A binder for this bacterial anti-sigma factor antagonist had to cover a chemically mixed, largely helical surface. Leucine, isoleucine and valine side chains lay among serines, threonines and charged residues, so the problem was to shield hydrocarbon from water without leaving polar groups stranded. All structures and binding effects described here were predicted by computation, and none was measured.

Target sequence: MASQPPRRRRLEVEDIGDIAVVNFVDKKILDEQNIQMIGDDLFRLVDELGRRKVLLNFGNVEFMSSAALGKLITLHRKLQAVQGKLVLCKIAKDILDVFKITKLDKILTIFPDEQAGLQGF

Starting minibinder: MSREEEIQRNYEDLMAPPLGEFGRIIRRYGLEEAFDPLLSEPVLTLEDFMRAVYRAAELLYERKRALGE

In silico complex, binder last:
């Protein structure tokens, strides 16, 4: 294949022990197709790859849409259904404020940084 | 535009990216109470969240009219 650029990766996943540490490549999680692809990749970690401890690192994410929140809620529920755990970290202040307004900060497990998040399992 | 159509428009506008606008609207019109029921859900579903957003859209309709907007 002539050097066609690979399809753009949305997530980078690193294993630290039994924890899948997920970093988002995109700064903006706004486009409907991008959000769907990200959601599918996250769900595959649980449904196909059997991951039970998932840490999402939002350090690169500056903007996201309400549709992306929906994917997080669905992932949270999938992990609960298999006695796993979802932990979030490094959420930008503007996004974290929305989590607080919508009460999602009381439902989802959120830490300020990755080190703290790794200890929250 | 009918009440139902305007509420549906408000819902769509609240769901539009990016989330920064969502938060500003919620605070400006005091819509935080729409999300209080989520605290009583034993297991949060996407439907529960979307219902809360729709309730925020209903409150937005009423509060804009109260302010003459």
């Amino acid at each position: 294949m002539a050097s066609q650029p690979p399809r753009r990766r949305r997530l980078e996943v690193e294993d630290i022990g039994d924890i899948a540490v997920v970093n988002f490549v995109d700064k903006k999680i706004l486009d409907e197709q991008n959000i769907q692809m990200i959601g599918d990749d996250l769900f595959r970690l649980v449904d196909e790859l059997g991951r039970r401890k998932v840490l999402l690192n939002f350090g690169n994410v500056e903007f996201m849409s309400s549709a992306a929140l929906g994917k997080l809620i669905t992932l949270h529920r999938k992990l609960q259904a298999v006695q796993g755990k979802l932990v979030l970290c490094k959420i930008a202040k503007d996004i974290l404020d929305v989590f607080k307004i919508t009460k999602l900060d009381k439902i989802l497990t959120i830490f300020p940084d990755e080190q703290a998040g790794l200890q929250g399992f | 535009m009918s009440r139902e159509e305007e509420i549906q428009r408000n819902y769509e506008d609240l769901m539009a990216p990016p989330l920064g606008e969502f938060g500003r609207i919620i605070r400006r019109y005091g819509l935080e109470e729409a999300f209080d029921p989520l605290l009583s859900e034993p297991v949060l579903t996407l439907e529960d969240f979307m219902r809360a957003v729709y309730r925020a859209a209903e409150l937005l309709y009423e509060r804009k009219r109260a302010l003459g907007e």

Each variant was built on, and compared with, the best design up to that point, called the baseline. All substitutions were in the binder.

## Variant 1: position 22

Phe22→Val greatly improved the modelled interface and became the baseline. In helix 2, phenylalanine had rested against target Val98 and Thr102, whereas valine only grazed target Ser66. Binder Met15, however, gained backbone hydrogen bonds to target Ser66 and Ala67, while binder Phe49 lost target Thr102. The smaller side chain may have let helix 1 settle closer.

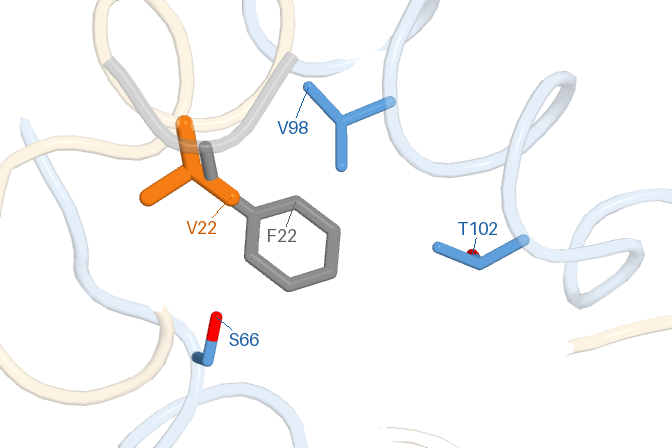
Phe22→Val, with the old side chain gray, the new one orange, and target Ser66, Val98 and Thr102 blue. Dashes in these pictures mark polar contacts in a single prediction; the text counts only contacts that most of the models share.

## Variant 2: positions 27 and 46

Arg27→Phe + Leu46→Ala gave a far poorer predicted binder. Arg27 in helix 2 had contacted target Ile101, and Leu46 in helix 4 had covered target Gly70. The variant could not be placed reliably, so the effects of losing charge at one position and bulk at the other remained unresolved.

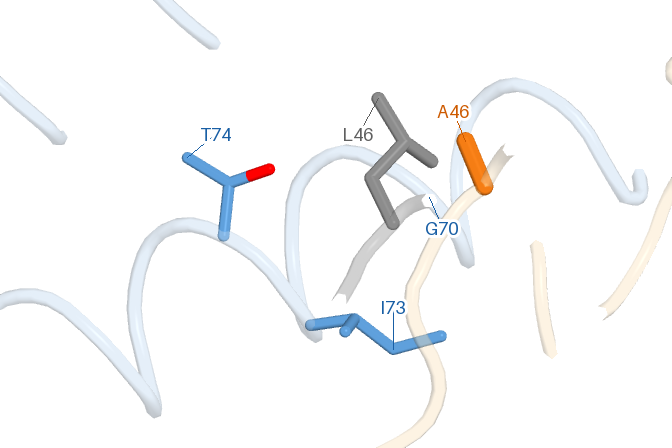
Leu46→Ala, superimposed on the baseline pose, near target Gly70, Ile73 and Thr74.

## Variant 3: positions 44 and 46

With Leu44→Ala + Leu46→Glu, the modelled interface improved, and both substitutions were carried forward. Alanine in the loop gave up most of leucine's packing against target Ile73 and Ile107. Glu46 still covered target Gly70 and added a hydrogen bond to target Thr74. Binder Glu32 gained a backbone hydrogen bond with target Lys103, and binder Phe49 regained target Thr102. These gains plausibly outweighed the lost packing.

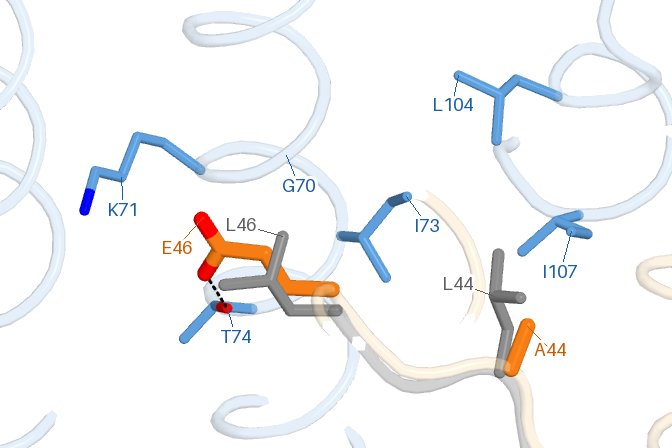
Leu44→Ala + Leu46→Glu, with target Gly70, Lys71, Ile73, Thr74 and Ile107.

## Variant 4: position 27

Arg27→Trp left the modelled interface about as good as before and was not kept. Unlike arginine, tryptophan made no lasting contact with target Ile101, and binder Phe49 lost target Thr102. Neither contact appeared essential here.

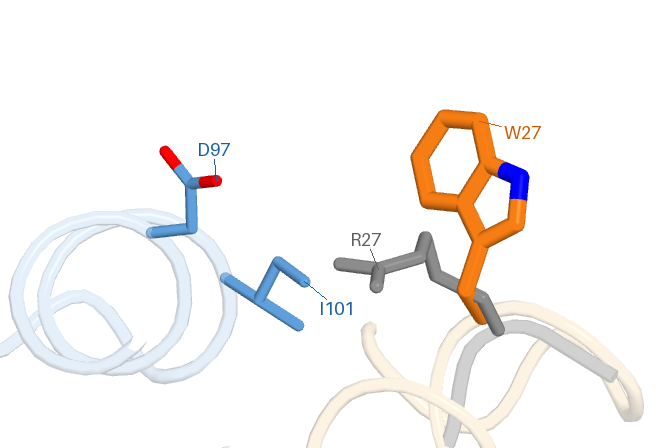
Arg27→Trp, with target Asp97 and Ile101.

## Variant 5: positions 19 and 49

The modelled interface deteriorated sharply with Leu19→Tyr + Phe49→Gly. Leu19 in helix 2 had nestled against target Met64, Leu69 and Val98, and Phe49 in helix 4 against target Leu69, Ile73 and Leu104. No dependable arrangement emerged for the variant. Tyrosine may have crowded one hydrophobic site while glycine emptied the other.

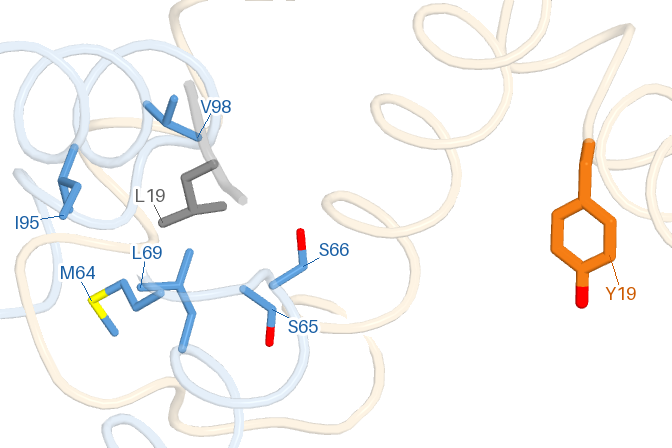
Leu19→Tyr, superimposed on the baseline pose, near target Met64, Leu69, Ile95 and Val98.

## Variant 6: position 48

Asp48→Ala made little difference to predicted binding, and the baseline stood. Neither residue at this helix 4 position engaged the target consistently, which probably explained the tolerance.

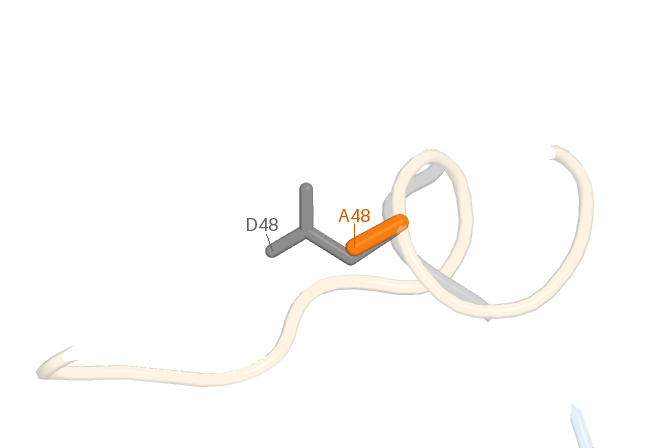
Asp48→Ala, with no target residue near enough to be drawn.

## Variant 7: positions 20 and 39

Gly20→Tyr + Leu39→Ser produced a comparable predicted binder and was not adopted. In helix 2, tyrosine lay against target Phe63 and Asp94, where glycine had only brushed the latter. In helix 3, serine lost leucine's contacts with target Lys103 and Lys106, and binder Glu32 and Asp36 lost their polar bonds to that same Lys103. Gains and losses may have cancelled.

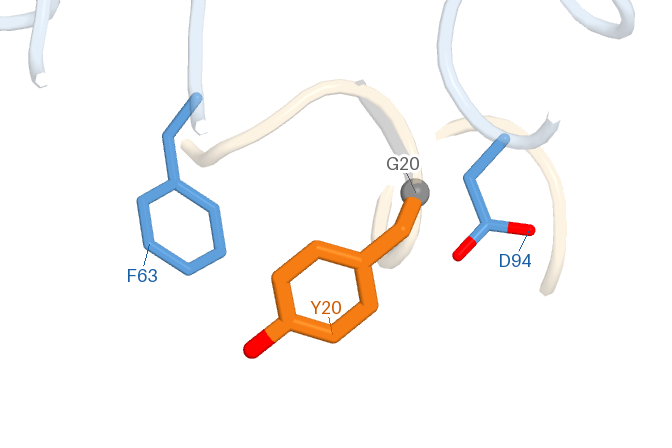
Gly20→Tyr, with target Phe63 and Asp94.

## Variant 8: positions 18 and 49

Pro18→Ile + Phe49→Gln yielded a much poorer predicted binder, whose placement was uncertain. The loop proline had rested on target Leu30 and Phe63, and Phe49 on a largely hydrophobic patch that a polar amide would probably suit badly. Both variants lacking Phe49 fared very poorly, although each carried a second substitution.

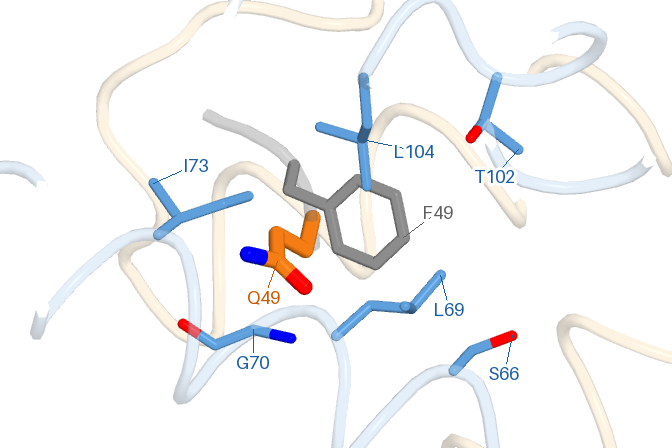
Phe49→Gln, superimposed on the baseline pose, near target Leu69, Ile73, Thr102 and Leu104.

## Variant 9: positions 26 and 44

Ile26→Ala + Ala44→Leu improved the modelled interface, and the pair entered the baseline. Alanine in helix 2 still reached target Ile101, while the restored loop leucine again packed against target Ile73 and Ile107. Binder Leu19, Glu32 and Leu39 gained contacts with target Ile95, Ile101 and Ile107, respectively. Fuller hydrophobic packing was a likely cause, though neither substitution was tested alone.

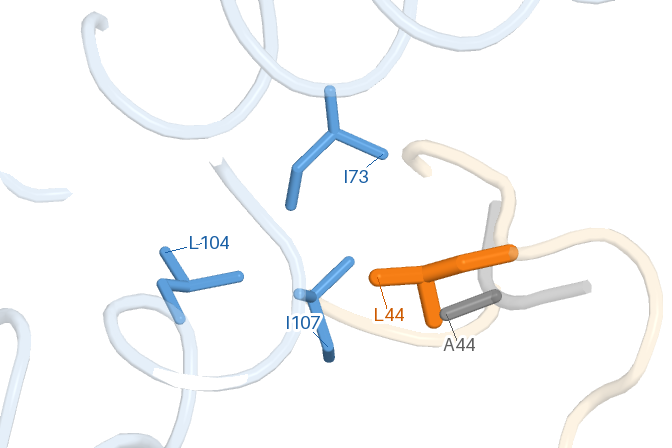
Ala44→Leu, with target Ile73, Leu104 and Ile107.

## Variant 10: positions 17 and 35

After Pro17→Arg + Phe35→Tyr, predicted binding was essentially unchanged, so the baseline stayed. Arginine in the loop, like proline, merely skimmed target Met64, Ser65 and Ser66. Tyrosine in helix 3 preserved the ring's contact with target Thr102 and added target Ile101, consistent with a conservative exchange.

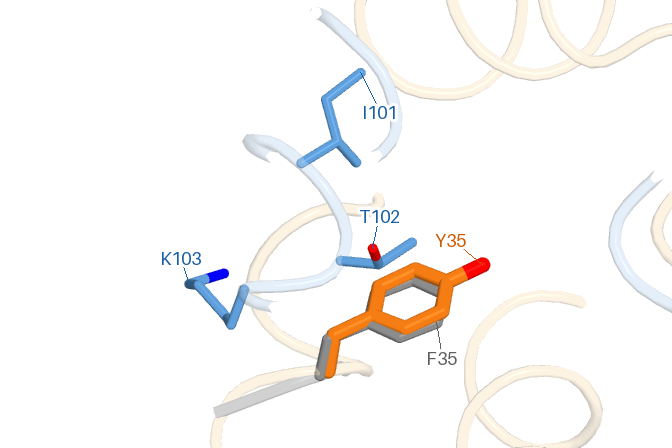
Phe35→Tyr, with target Ile101, Thr102 and Lys103.

## Variant 11: positions 35 and 39

Phe35→Gln + Leu39→Glu made the modelled interface deteriorate severely. Glutamine met target Lys103 instead of Thr102, and glutamate lost leucine's packing against target Lys103, Lys106 and Ile107. The polar bonds from binder Glu32 and Asp36 to target Lys103 also disappeared. Helix 3 apparently needed some hydrophobic surface, although variant 7 had tolerated serine at position 39.

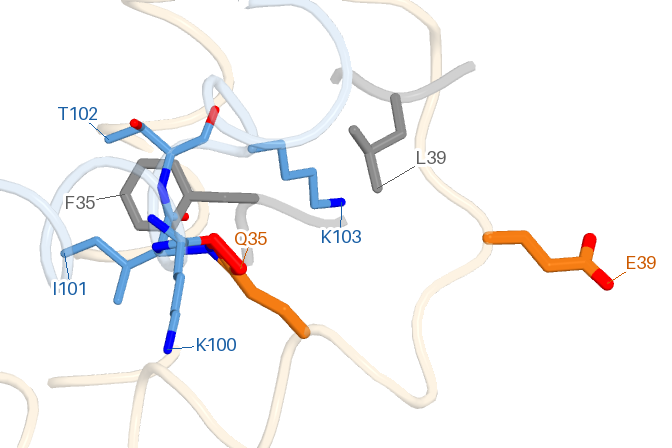
Phe35→Gln + Leu39→Glu, with the old binder superimposed on the new pose, near target Ile101, Thr102 and Lys103.

## Variant 12: positions 18 and 38

Pro18→Thr + Leu38→Glu was a poorer predicted binder. Threonine kept proline's contacts with target Leu30 and Phe63, while glutamate in helix 3 lost only glancing contacts with target Thr102 and Ile107. Elsewhere, polar bonds to target Ala67 and Lys103 vanished, suggesting that a looser loop or a disturbed helix had altered the fit.

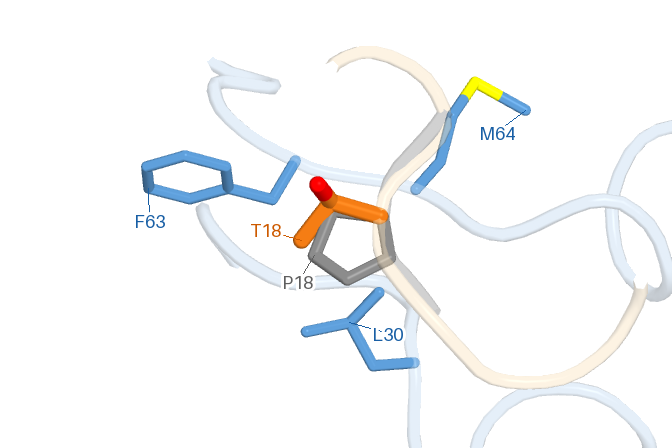
Pro18→Thr, with target Leu30, Phe63 and Met64.

## Variant 13: positions 15 and 26

With Met15→Ile + Ala26→Lys, the modelled interface deteriorated greatly. Methionine in helix 1 had packed against target Ser66 and Ala67 and made backbone hydrogen bonds to both; isoleucine retained only the bond to Ser66. Lysine still contacted target Ile101, but binder Arg27 lost a salt bridge to target Asp97. Branching near the backbone, the added positive charge, or both could have been responsible.

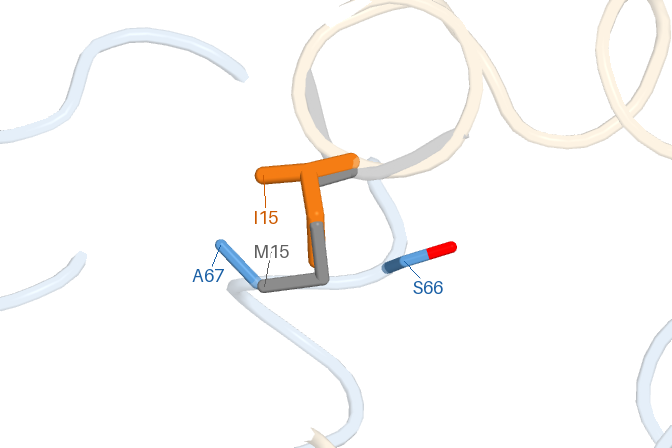
Met15→Ile, with target Ser66 and Ala67.

## Variant 14: positions 19 and 46

Leu19→Phe + Glu46→Asn resulted in a poorer predicted binder. Phenylalanine retained all of leucine's partners, including the backbone hydrogen bond to target Met64. The shorter, neutral asparagine stayed on target Gly70 but lost glutamate's salt bridge to target Lys71 and hydrogen bond to target Thr74. Those losses offered the simplest explanation, though crowding by the ring remained possible.

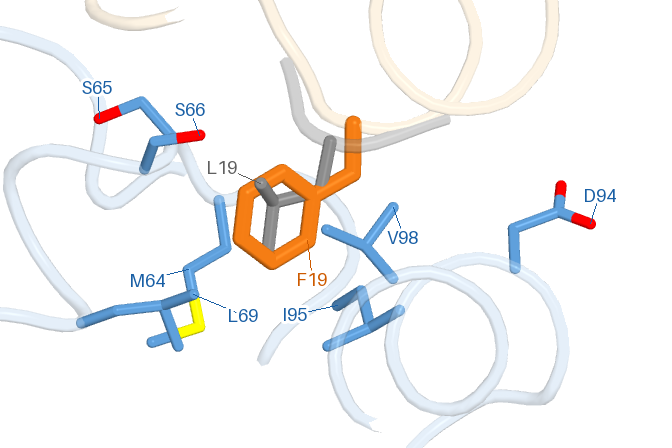
Leu19→Phe, with target Met64, Leu69, Ile95 and Val98.

## Variant 15: positions 19 and 32

Leu19→Glu + Glu32→Lys caused a steep deterioration of the modelled interface. Glu19 touched only target Phe63, having lost leucine's packing and its backbone bond to target Met64. Lys32 in helix 3 kept contact with target Ile101 but lost the hydrogen bond to target Lys103. The cost of burying a carboxylate probably kept Glu19 out of the hydrophobic site.

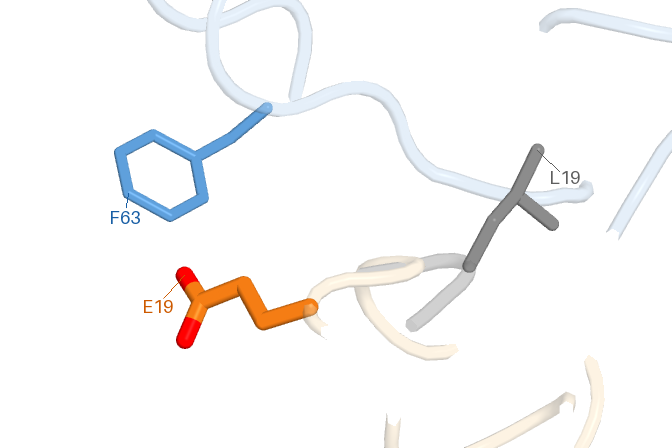
Leu19→Glu, with the old binder superimposed on the new pose, near target Phe63.

## Variant 16: positions 14 and 44

Leu14→Phe + Leu44→Phe gave a far poorer predicted binder. Position 14 in helix 1 kept its backbone hydrogen bond to target Ser66, and Phe44 added target Leu104 to leucine's partners, so local contacts did not explain the result. Binder Leu19, Glu32 and Leu39 lost interactions with target Ile95, Lys103 and Ile107, respectively, perhaps because the added bulk shifted the binder.

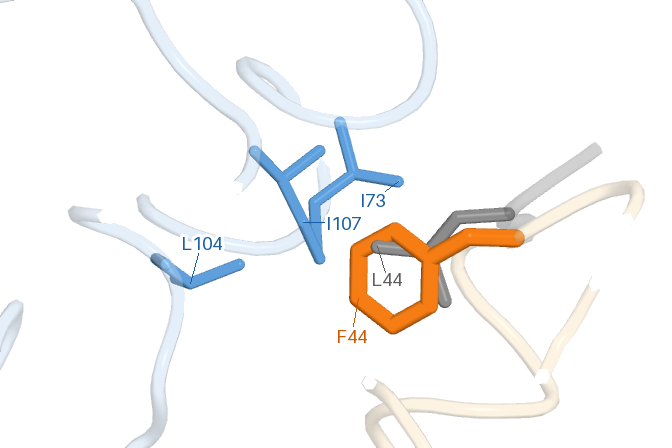
Leu44→Phe, with target Ile73, Leu104 and Ile107.

## The resulting design

Variant 9 was the best overall and a far better predicted binder than the start, from which it differed by Phe22→Val + Ile26→Ala + Leu46→Glu. Its interface was modelled with confidence.

Final sequence: MSREEEIQRNYEDLMAPPLGEVGRIARRYGLEEAFDPLLSEPVLTEEDFMRAVYRAAELLYERKRALGE

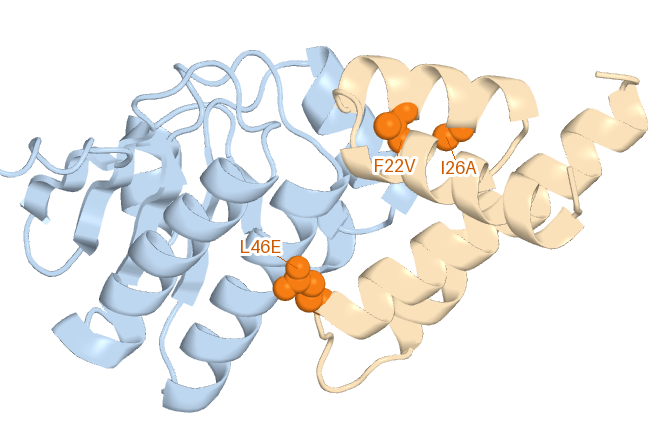
The final complex, with the target pale blue, the binder pale orange, and side chains that differ from the start as orange spheres.

The predictions favored a hydrophobic center of well-matched size: binder Leu19 against target Met64, Leu69, Ile95 and Val98, binder Phe49 against target Leu69, Ile73 and Leu104, and binder Leu44 against target Ile73 and Ile107. Around it, they favored binder Met15 with its backbone bonds, Pro18, an aromatic ring at position 35, and small residues at 22 and 26. At the rim, binder Glu46 paired with target Lys71 and Thr74, binder Asp36 with target Lys103, and binder Arg27 with target Asp97.

The predictions disfavored combinations that put charge at binder positions 19, 26 or 38, removed the ring at 49, made both 35 and 39 polar, or enlarged both 14 and 44. Among the gains, only valine at 22 was isolated, so the other preferences remained inferences. Together they pointed to snug nonpolar packing without excess bulk, bordered by complementary charges.